# Covering a Greasy Helical Face Ringed by Charge: A Minibinder for a PAK 3-like Kinase

The target is a serine/threonine-protein kinase, PAK 3-like, from perching birds (Passeriformes); the sequence used may be only one of its domains. The site poses a mixed chemical problem. Leu93, Ile97, Met107, Leu115, Leu118 and Ile136 offer oily surface that a binder can bury. Around them stand Glu104, Asp105, Arg112, Asp119 and Lys132, whose charges must be matched or left in water, and His122 and His128, which have flat, polar rings.

Every structure and every verdict on binding below comes from computation; nothing was tested in the laboratory.

Target sequence: MVNIENPRTKYTELENIGSGTFGEVCRALDTATGGEVAIKKINLQGLRKKGLRVNELMVLKKNRNPNVVTCLDSYLVDEQLWLVMEYMDGGTLSDVISQTHLSEDEMAAISRECLQGLDFLHSNHVIHRDVKSCNILLGMDGSVKLGQCILG

The starting design is a 71-residue helical minibinder, and it serves as the first baseline.

Starting design: QFSFSDFDGDFALYILVAYGAFYVNYERGRFSEEEKRRIRSILEWLLEEAREEGAPESVIRLLERLIRILR

Predicted complex (target, then binder):
């Protein structure tokens, strides 16, 4: 379900961390808990072209998996859909391999985690959209998760 | 062997999972028969998407090879 509350009272934006085809991604602070989140802002015109993305979002909010980034909440703001997601503080795999060496065993472990995430998405019929562009996100705790692939 | 530069574009996830599954099967231990079936199903799904999206022939051949190995 998409909230009607104003998310600007619940989150303080800290920095832009990326841009996508339909909008931006920022790091933000949850004012109630002090925890970090990522907010993906998706232009509604792009959403209307794709039609059924809302049903896929509901599946991901309802069915959680440790290898897929969790959607915590969603809002309609200024002609945009805002998806509030868990923040992955280790960045993308692409960023990591540009800065450091990963062993074959480390790459295989990451691949195995990604396979588990893909299995979840495939089993829940979420997926026929944008898997080819899905980001691989890392946590400083060693966690490996697929980014939200439902909106490109 | 693959190189880190292979992760710069579309289909990077496909390449990673194909090589990782192959490497784990060869280097660490065998998948159970149930794991093989699930992974093969995922790879077949990715292969269909790769063909529809016009993936490079190298990506398609990699996926086809791994599906055969996991049969």
């Amino acid at each position: 379900m998409v909230n009607i509350e104003n998310p600007r009272t619940k989150y303080t934006e800290l920095e832009n961390i990326g841009s996508g085809t339909f909008g931006e991604v920022c790091r933000a602070l949850d004012t109630a808990t002090g925890g970090e989140v990522a907010i993906k802002k998706i232009n509604l015109q792009g959403l209307r072209k794709k039609g059924l993305r809302v049903n896929e979002l509901m599946v991901l909010k309802k069915n959680r998996n440790p290898n897929v980034v969790t959607c915590l909440d969603s809002y309609l703001v200024d002609e945009q859909l805002w998806l509030v997601m868990e923040y992955m503080d280790g960045g993308t795999l692409s960023d990591v391999i540009s800065q450091t060496h990963l062993s074959e065993d480390e790459m295989a472990a990451i691949s195995r985690e990604c396979l588990q995430g893909l299995d979840f998405l495939h089993s829940n019929h979420v997926i026929h959209r944008d898997v080819k562009s899905c980001n691989i996100l890392l946590g400083m705790d060693g966690s490996v998760k697929l980014g939200q692939c439902i909106l490109g | 062997q693959f190189s880190f530069s292979d992760f710069d574009g579309d289909f990077a996830l496909y390449i990673l999972v194909a090589y990782g599954a192959f490497y784990v099967n060869y280097e660490r231990g065998r998948f159970s028969e149930e794991e093989k079936r699930r992974i093969r199903s995922i790879l077949e799904w990715l292969l269909e998407e790769a063909r529809e999206e016009g993936a490079p022939e190298s990506v398609i051949r990699l996926l086809e090879r791994l599906i055969r190995i996991l049969r």

In its modelled complex, binder residues Phe4 and Phe7 cover target Ile97 and Met107, while helix 1 supplies Leu13, Tyr14, Leu16, Val17 and Tyr23. Helix 2 adds Arg38, Ile42, Trp45, Glu49 and Glu53. Each new design below is compared with the baseline of its moment, which changes only when a design improves on it.

## Val17 to Leu

The first design carried one substitution in helix 1 of the binder, Val17 to Leu. It is predicted to weaken binding, so the starting design remained the baseline. Val17 had packed against target Leu115. With Leu17 the model no longer placed the binder reliably, so there are no new contacts to compare. Since both side chains are hydrophobic, the difference in size and shape is a likelier cause than polarity.

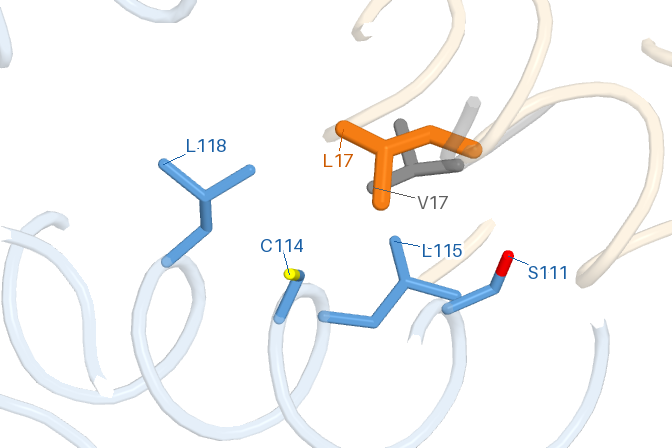
Close-up of Val17 to Leu, with the old side chain in gray, the new one in orange and target residues Ser111, Cys114, Leu115 and Leu118 in blue. Each close-up shows one of several predicted models, with close polar atoms joined by dashes; the description keeps to bonds found in a majority of the models.

## Phe4 to Val, Val17 to Ile and Glu49 to Gln

Three substitutions came together here: Phe4 to Val in the N-terminal loop, Val17 to Ile in helix 1 and Glu49 to Gln in helix 2. The combination is inferior by the score, and the baseline stood. Phe4 had lain on target Ile97 and Met107, Val17 on Leu115, and Glu49 had hydrogen-bonded to His128. None of these contacts could be traced in the new model, whose placement was uncertain. The loss of Phe4's large aromatic surface may have contributed, but the three effects cannot be separated.

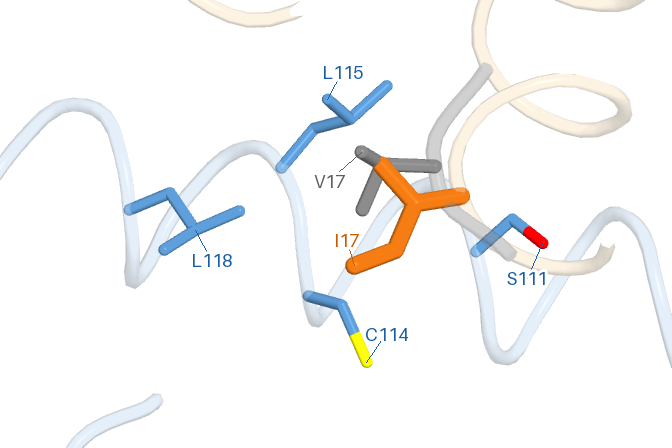
Close-up of Val17 to Ile, with target residues Ser111, Cys114, Leu115 and Leu118.

## Glu53 to Ala

Glu53, in helix 2 of the binder, was replaced by Ala. The substitution is predicted to be damaging, and it was not carried forward. In the baseline, Glu53 formed a salt bridge with target Lys132 and packed along it. Ala has neither the charge nor the length to do this, which probably accounts for at least part of the loss, although the new complex was not confidently modelled.

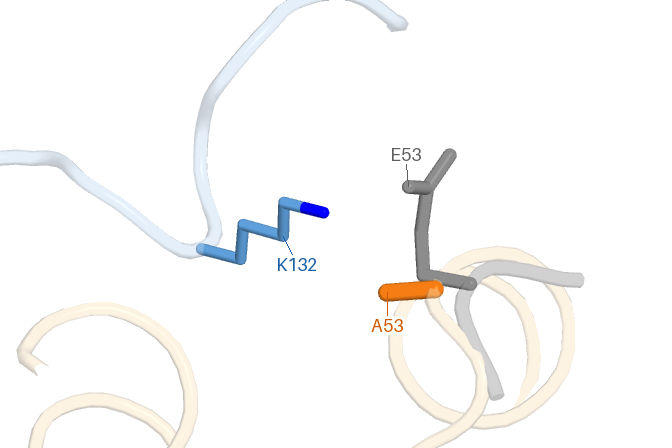
Close-up of Glu53 to Ala, with the variant laid onto the earlier design's pose and target residue Lys132 drawn.

## Ile42 to Glu and Glu49 to Arg

Both substitutions in this design fell in helix 2: Ile42 to Glu and Glu49 to Arg. Together they are predicted to impair binding, leaving the baseline as it was. Ile42 had packed on target Leu115, Leu118 and Asp119, and Glu49 had hydrogen-bonded to His128. A negative charge at position 42 would suit neither the two leucines nor the acidic Asp119, a plausible reason for the decline. The share due to Arg49 is unknown, and the model gave no dependable pose.

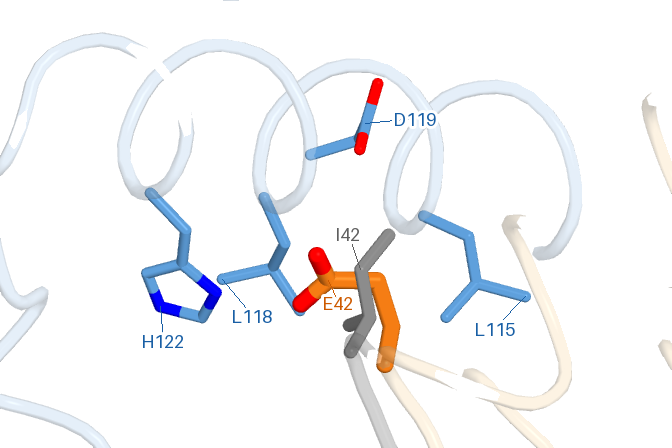
Close-up of Ile42 to Glu, with target residues Leu115, Leu118, Asp119 and His122.

## Trp45 to Ser and Glu53 to Gln

Again two helix 2 residues changed, Trp45 to Ser and Glu53 to Gln. By the score this design is inferior to the baseline, which was kept. Trp45 had spread over target Leu118, His122 and Val131, while Glu53 had paired with Lys132. Ser is small and polar and Gln is uncharged, so the pair gave up both a broad aromatic surface and a salt bridge. Either loss could matter; this design does not say which mattered more.

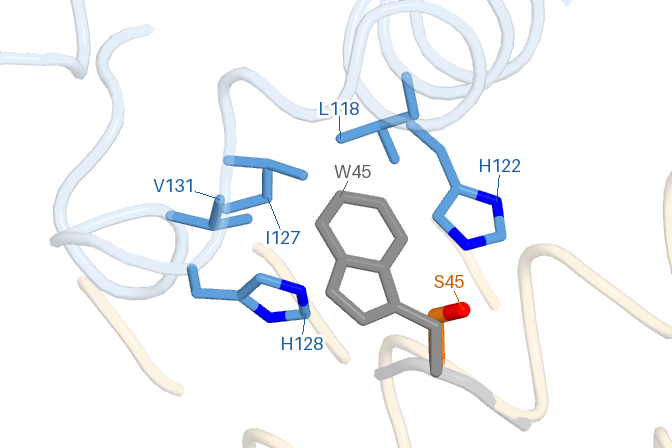
Close-up of Trp45 to Ser, with the variant laid onto the earlier design's pose and target residues Leu118, His122, Ile127, His128 and Val131 drawn.

## Asp10 to Gln and Leu46 to Ile

This design joined Asp10 to Gln, in the loop before helix 1, with Leu46 to Ile in helix 2. The pair is predicted to weaken binding, and the starting design continued as the baseline. Asp10 had packed on target Lys132 and hydrogen-bonded to Ser133, whereas Leu46 only grazed Leu118 and Val131. Losing a negative charge beside Lys132 is the more obvious cost, though the two changes were never tested apart and the new pose was unreliable.

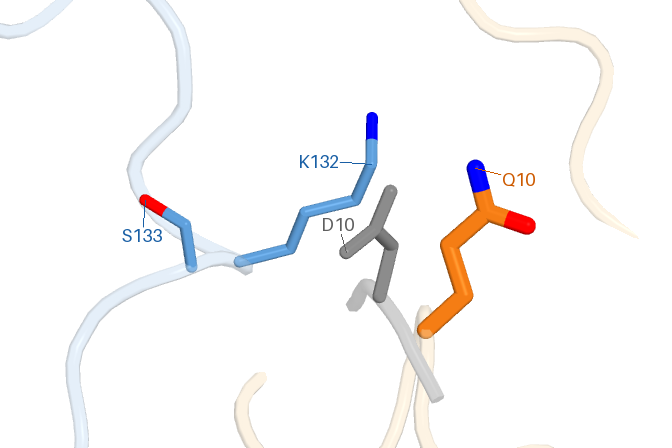
Close-up of Asp10 to Gln, with target residues Lys132 and Ser133.

## Tyr14 to Asn

Tyr14, in helix 1 of the binder, became Asn. This substitution is predicted to be damaging, so Tyr14 was retained. Its ring had packed on target Val131 and Lys132. Asn is smaller, polar and not aromatic, and so offers much less surface to cover them, which may explain the result. The model did not settle on a firm position for the variant.

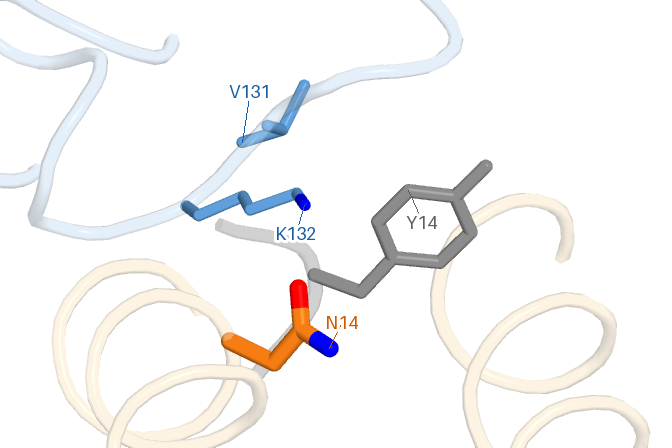
Close-up of Tyr14 to Asn, with target residues Val131 and Lys132.

## Tyr14 to Lys

The same position was then changed from Tyr14 to Lys. This version, too, is inferior by the score, and the baseline was unchanged. Lys is long enough to reach across the surface, but it would bring a positive charge towards target Lys132, which is also positive. That repulsion, together with the loss of the aromatic ring, is a reasonable inference, not something seen in a trustworthy pose.

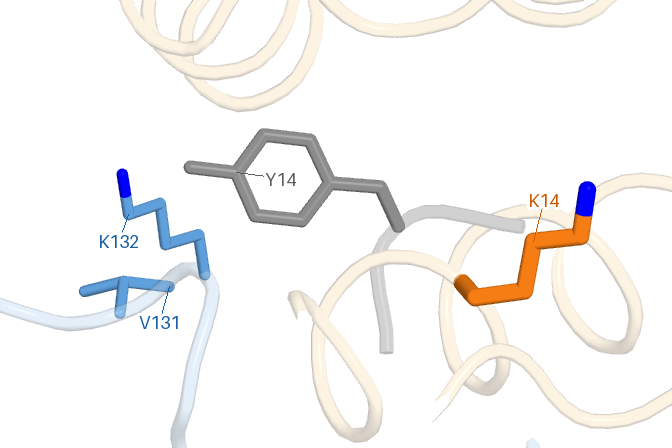
Close-up of Tyr14 to Lys, with the variant laid onto the earlier design's pose and target residues Val131 and Lys132 drawn.

## Phe4 to Leu, Tyr19 to Trp and Val24 to Asn

Three substitutions were combined: Phe4 to Leu in the loop, and Tyr19 to Trp and Val24 to Asn in helix 1. The design is predicted to strengthen binding and became the new baseline. Leu4 kept its packing on target Ile97 but lost Met107. Tyr19 had made no lasting contact, whereas Trp19 packed on Glu104, Met107 and Ala108. Val24 had only brushed Ala108 and Arg112; Asn24 hydrogen-bonded to Arg112 and packed on it. Wider aromatic cover and a new polar partner may both have helped, but the gain belongs to the trio.

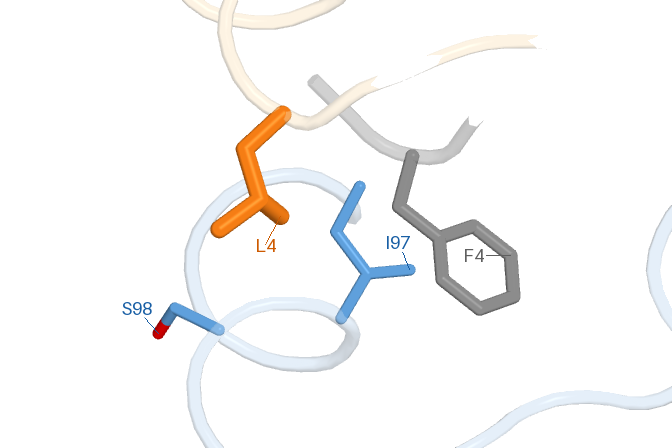
Close-up of Phe4 to Leu, with the old binder laid onto the new pose and target residues Ile97 and Ser98 drawn.

## Glu49 to Ala

On this new baseline, Glu49 in helix 2 was changed to Ala. The substitution is predicted to be tolerated, with binding about the same, and it was not adopted. Glu49 had packed on target His128 and Arg129, and its side chain had hydrogen-bonded to the backbone of Arg129. Ala49 kept only the packing on His128. Binder Trp45 gained contact with Val126, which may have offset part of the loss, while Phe11 and Tyr14 each gave up a contact.

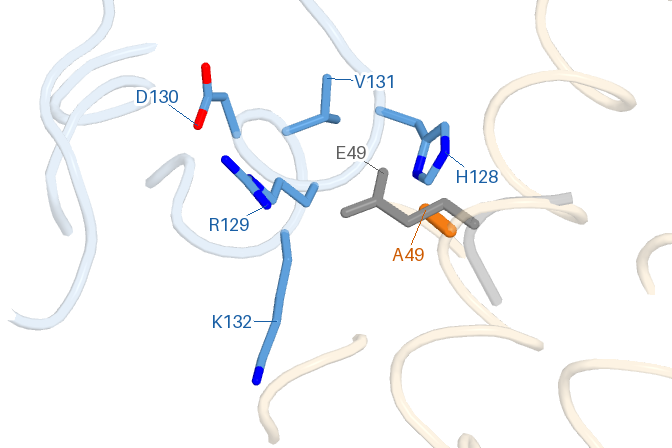
Close-up of Glu49 to Ala, with target residues His128, Arg129, Asp130, Val131 and Lys132.

## Phe7 to Ile, Trp19 to Ile and Asn24 to Val

This design changed Phe7 to Ile in the loop, and Trp19 to Ile and Asn24 to Val in helix 1. It is predicted to weaken binding severely, and the baseline was kept. Phe7 had covered target Ile97 and Met107, Trp19 had covered Glu104, Met107 and Ala108, and Asn24 had bonded to Arg112. Two aromatic rings and a polar group were thus removed at once. The loss of aromatic surface is a likely factor, but no one change can be singled out.

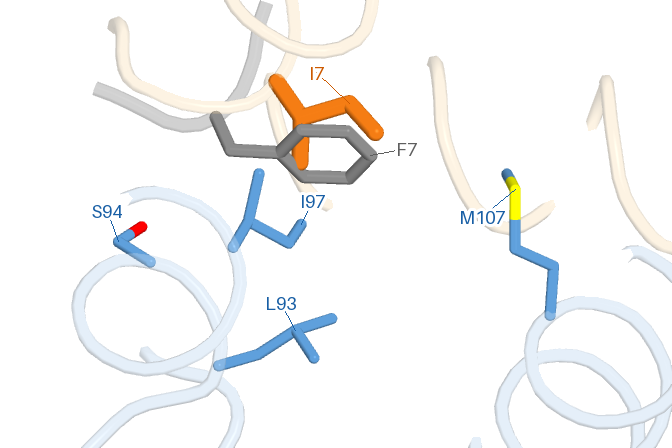
Close-up of Phe7 to Ile, with target residues Leu93, Ser94, Ile97 and Met107.

## Arg28 to Glu

Arg28, near the end of helix 1, was replaced by Glu, reversing its charge. Predicted binding was essentially unchanged, and Arg28 stayed in the baseline. Arg28 had formed a salt bridge with target Asp105 while sitting near the like-charged Arg112. Glu28 lost that bridge and faced Asp105 with the same charge. Contacts from binder Glu49 and Glu52 to Arg129 and His128 also disappeared. On these contacts a decline might be expected, and they do not explain why none was predicted.

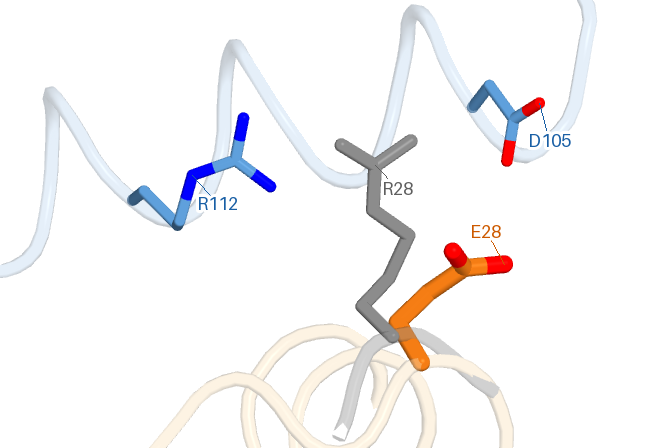
Close-up of Arg28 to Glu, with target residues Asp105 and Arg112.

## Val17 to Met and Gly20 to Thr

Two helix 1 residues were altered together, Val17 to Met and Gly20 to Thr. The result is far inferior by the score, and neither change was kept. In the current baseline Val17 packed on target Leu118, and Gly20 lay close to Ser111 with little real contact. Both new side chains are larger, so crowding against the target helix is one possible cause. The uncertain pose cannot confirm it or divide the blame.

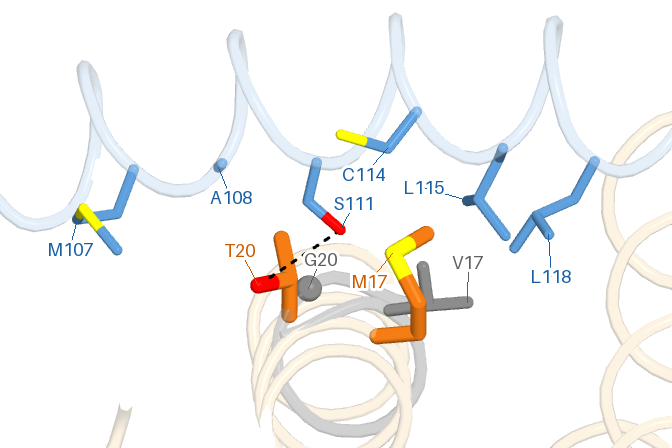
Close-up of Val17 to Met and Gly20 to Thr, with target residues Met107, Ala108, Ser111, Cys114, Leu115 and Leu118.

## Val17 to Leu, Revisited

The substitution Val17 to Leu was made again, now beside Leu4, Trp19 and Asn24. This time it is predicted to be advantageous, and the design became the baseline. Val17 had packed on target Leu118; Leu17 packed on Ser111, Cys114 and Leu115, and its backbone hydrogen-bonded to Ser111. Binder Leu13 and Leu16 also gained contacts, while Phe7 lost Ile97 and Met107, and Phe11 lost Lys132. The larger hydrophobic side chain seems to fit this altered setting, although the contacts do not show why the background mattered.

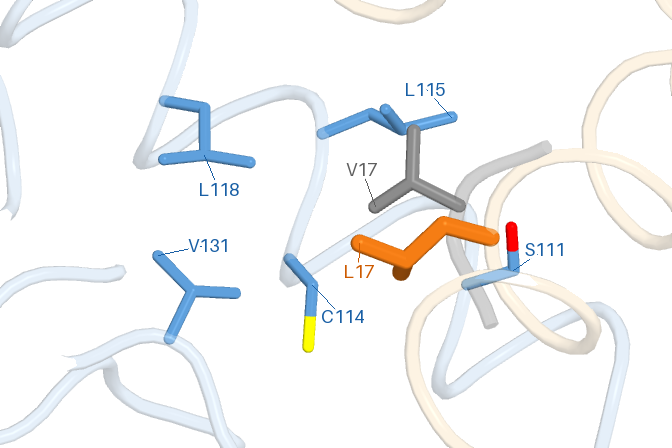
Close-up of Val17 to Leu in the later baseline, with target residues Ser111, Cys114, Leu115, Leu118 and Val131.

## Gln1 to Arg, Phe2 to Met and Arg38 to Ser

Here Gln1 to Arg and Phe2 to Met, both in the N-terminal loop, were joined by Arg38 to Ser in helix 2. The combination is predicted to impair binding greatly, and the baseline held. Arg1, like Gln1, hardly met target Glu104, and Met2 still packed on Met107. Arg38 had formed a salt bridge with Asp119, where Ser38 kept only a hydrogen bond. That lost charge pairing is the clearest local change, yet Ile42 and Trp45 also lost leucine contacts, so the cause remains shared.

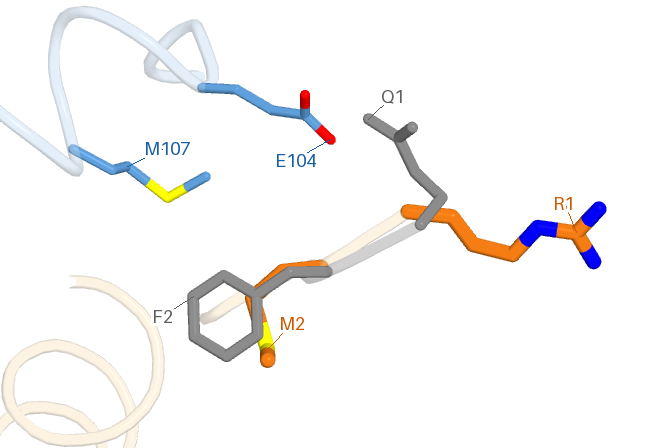
Close-up of Phe2 to Met and Gln1 to Arg, with target residues Glu104 and Met107.

## Tyr23 to Phe and Arg28 to Phe

Tyr23 and Arg28, both in helix 1, were each changed to Phe. The double substitution is predicted to be highly damaging and was not carried forward. Tyr23 had packed on target Glu104 and Ala108 and hydrogen-bonded to Asp105; Phe23 kept only Glu104. Arg28 had a salt bridge with Asp105, while Phe28 merely packed on Asp105 and Ala108. Trp19 lost all its contacts as well. Leaving acidic Asp105 without a polar partner probably contributed.

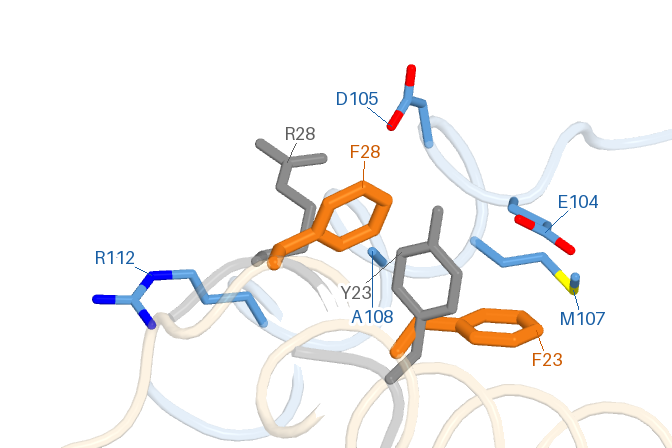
Close-up of Tyr23 to Phe and Arg28 to Phe, with target residues Glu104, Asp105, Met107, Ala108 and Arg112.

## Phe31 to Tyr and Lys36 to Ile

The last design paired Phe31 to Tyr, in the loop between the helices, with Lys36 to Ile in helix 2. It is superior by the score and replaced the baseline. The contacts do not explain this: Phe31 had made no steady contact and Tyr31 only skirted target Arg112, while position 36 touched nothing before or after. Leu17 and Ile42 even lost their packing on Leu115. Nor can the benefit be assigned to either substitution.

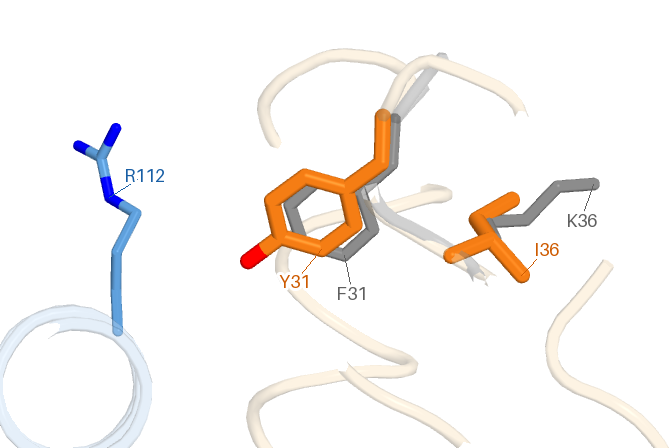
Close-up of Phe31 to Tyr and Lys36 to Ile, with target residue Arg112.

## The Final Design

This last baseline is the best design overall, with predicted binding far stronger than that of the starting design. It carries Leu4, Leu17, Trp19, Asn24, Tyr31 and Ile36.

Final design: QFSLSDFDGDFALYILLAWGAFYNNYERGRYSEEEIRRIRSILEWLLEEAREEGAPESVIRLLERLIRILR

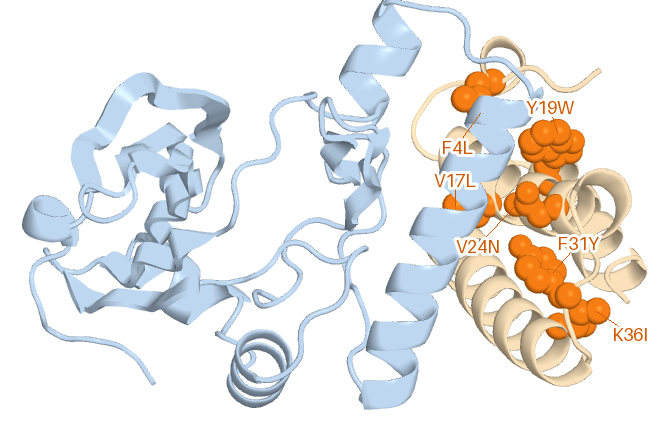
The whole final complex, with the target in pale blue, the binder in pale orange and the side chains that differ from the start shown as orange spheres.

## What This Target Wants from a Binder

The predictions favor a hydrophobic core along helix 1, flanked by well-matched charges. In the final model, Phe2, Leu4, Leu16 and Trp19 gather around target Met107, with Leu4 also reaching Ile97. Leu13 covers Val131, Lys132 and Ile136. Position 17 wants a hydrophobic side chain of the right shape, but its preference depends on the surroundings: Leu was unfavorable in the starting design and favorable later, while Ile and Met appeared only in losing combinations.

Position 19 appears to suit a broad aromatic residue. Trp arrived in a winning trio and its replacement by Ile fell in a losing one, as did the gain and loss of Asn24, so the evidence is suggestive, not isolated. On helix 2, Ile42 and Trp45 cover Leu118 and the histidine-lined edge; putting Glu or Ser there coincided with weaker predicted binding, each time alongside another change.

For charge, the predictions favor keeping Arg38 opposite Asp119 and Tyr23 near Asp105, though both were tested only in combinations. Arg28 also pairs with Asp105, yet Glu was tolerated there, so that bridge looks less essential. Near Lys132, the starting design favored acidic Glu53 and aromatic Tyr14: removing Glu53 was damaging, and neither Asn nor Lys could replace Tyr14. These two contacts are absent from the final interface, so their present importance is uncertain. Glu49 seems dispensable, at least in the later background.

What to avoid, then, is small or polar replacements on the oily face, positive charge beside Lys132, and the loss of polar partners for Asp105 and Asp119. It is also wise to retest a rejected substitution once its neighbors have changed.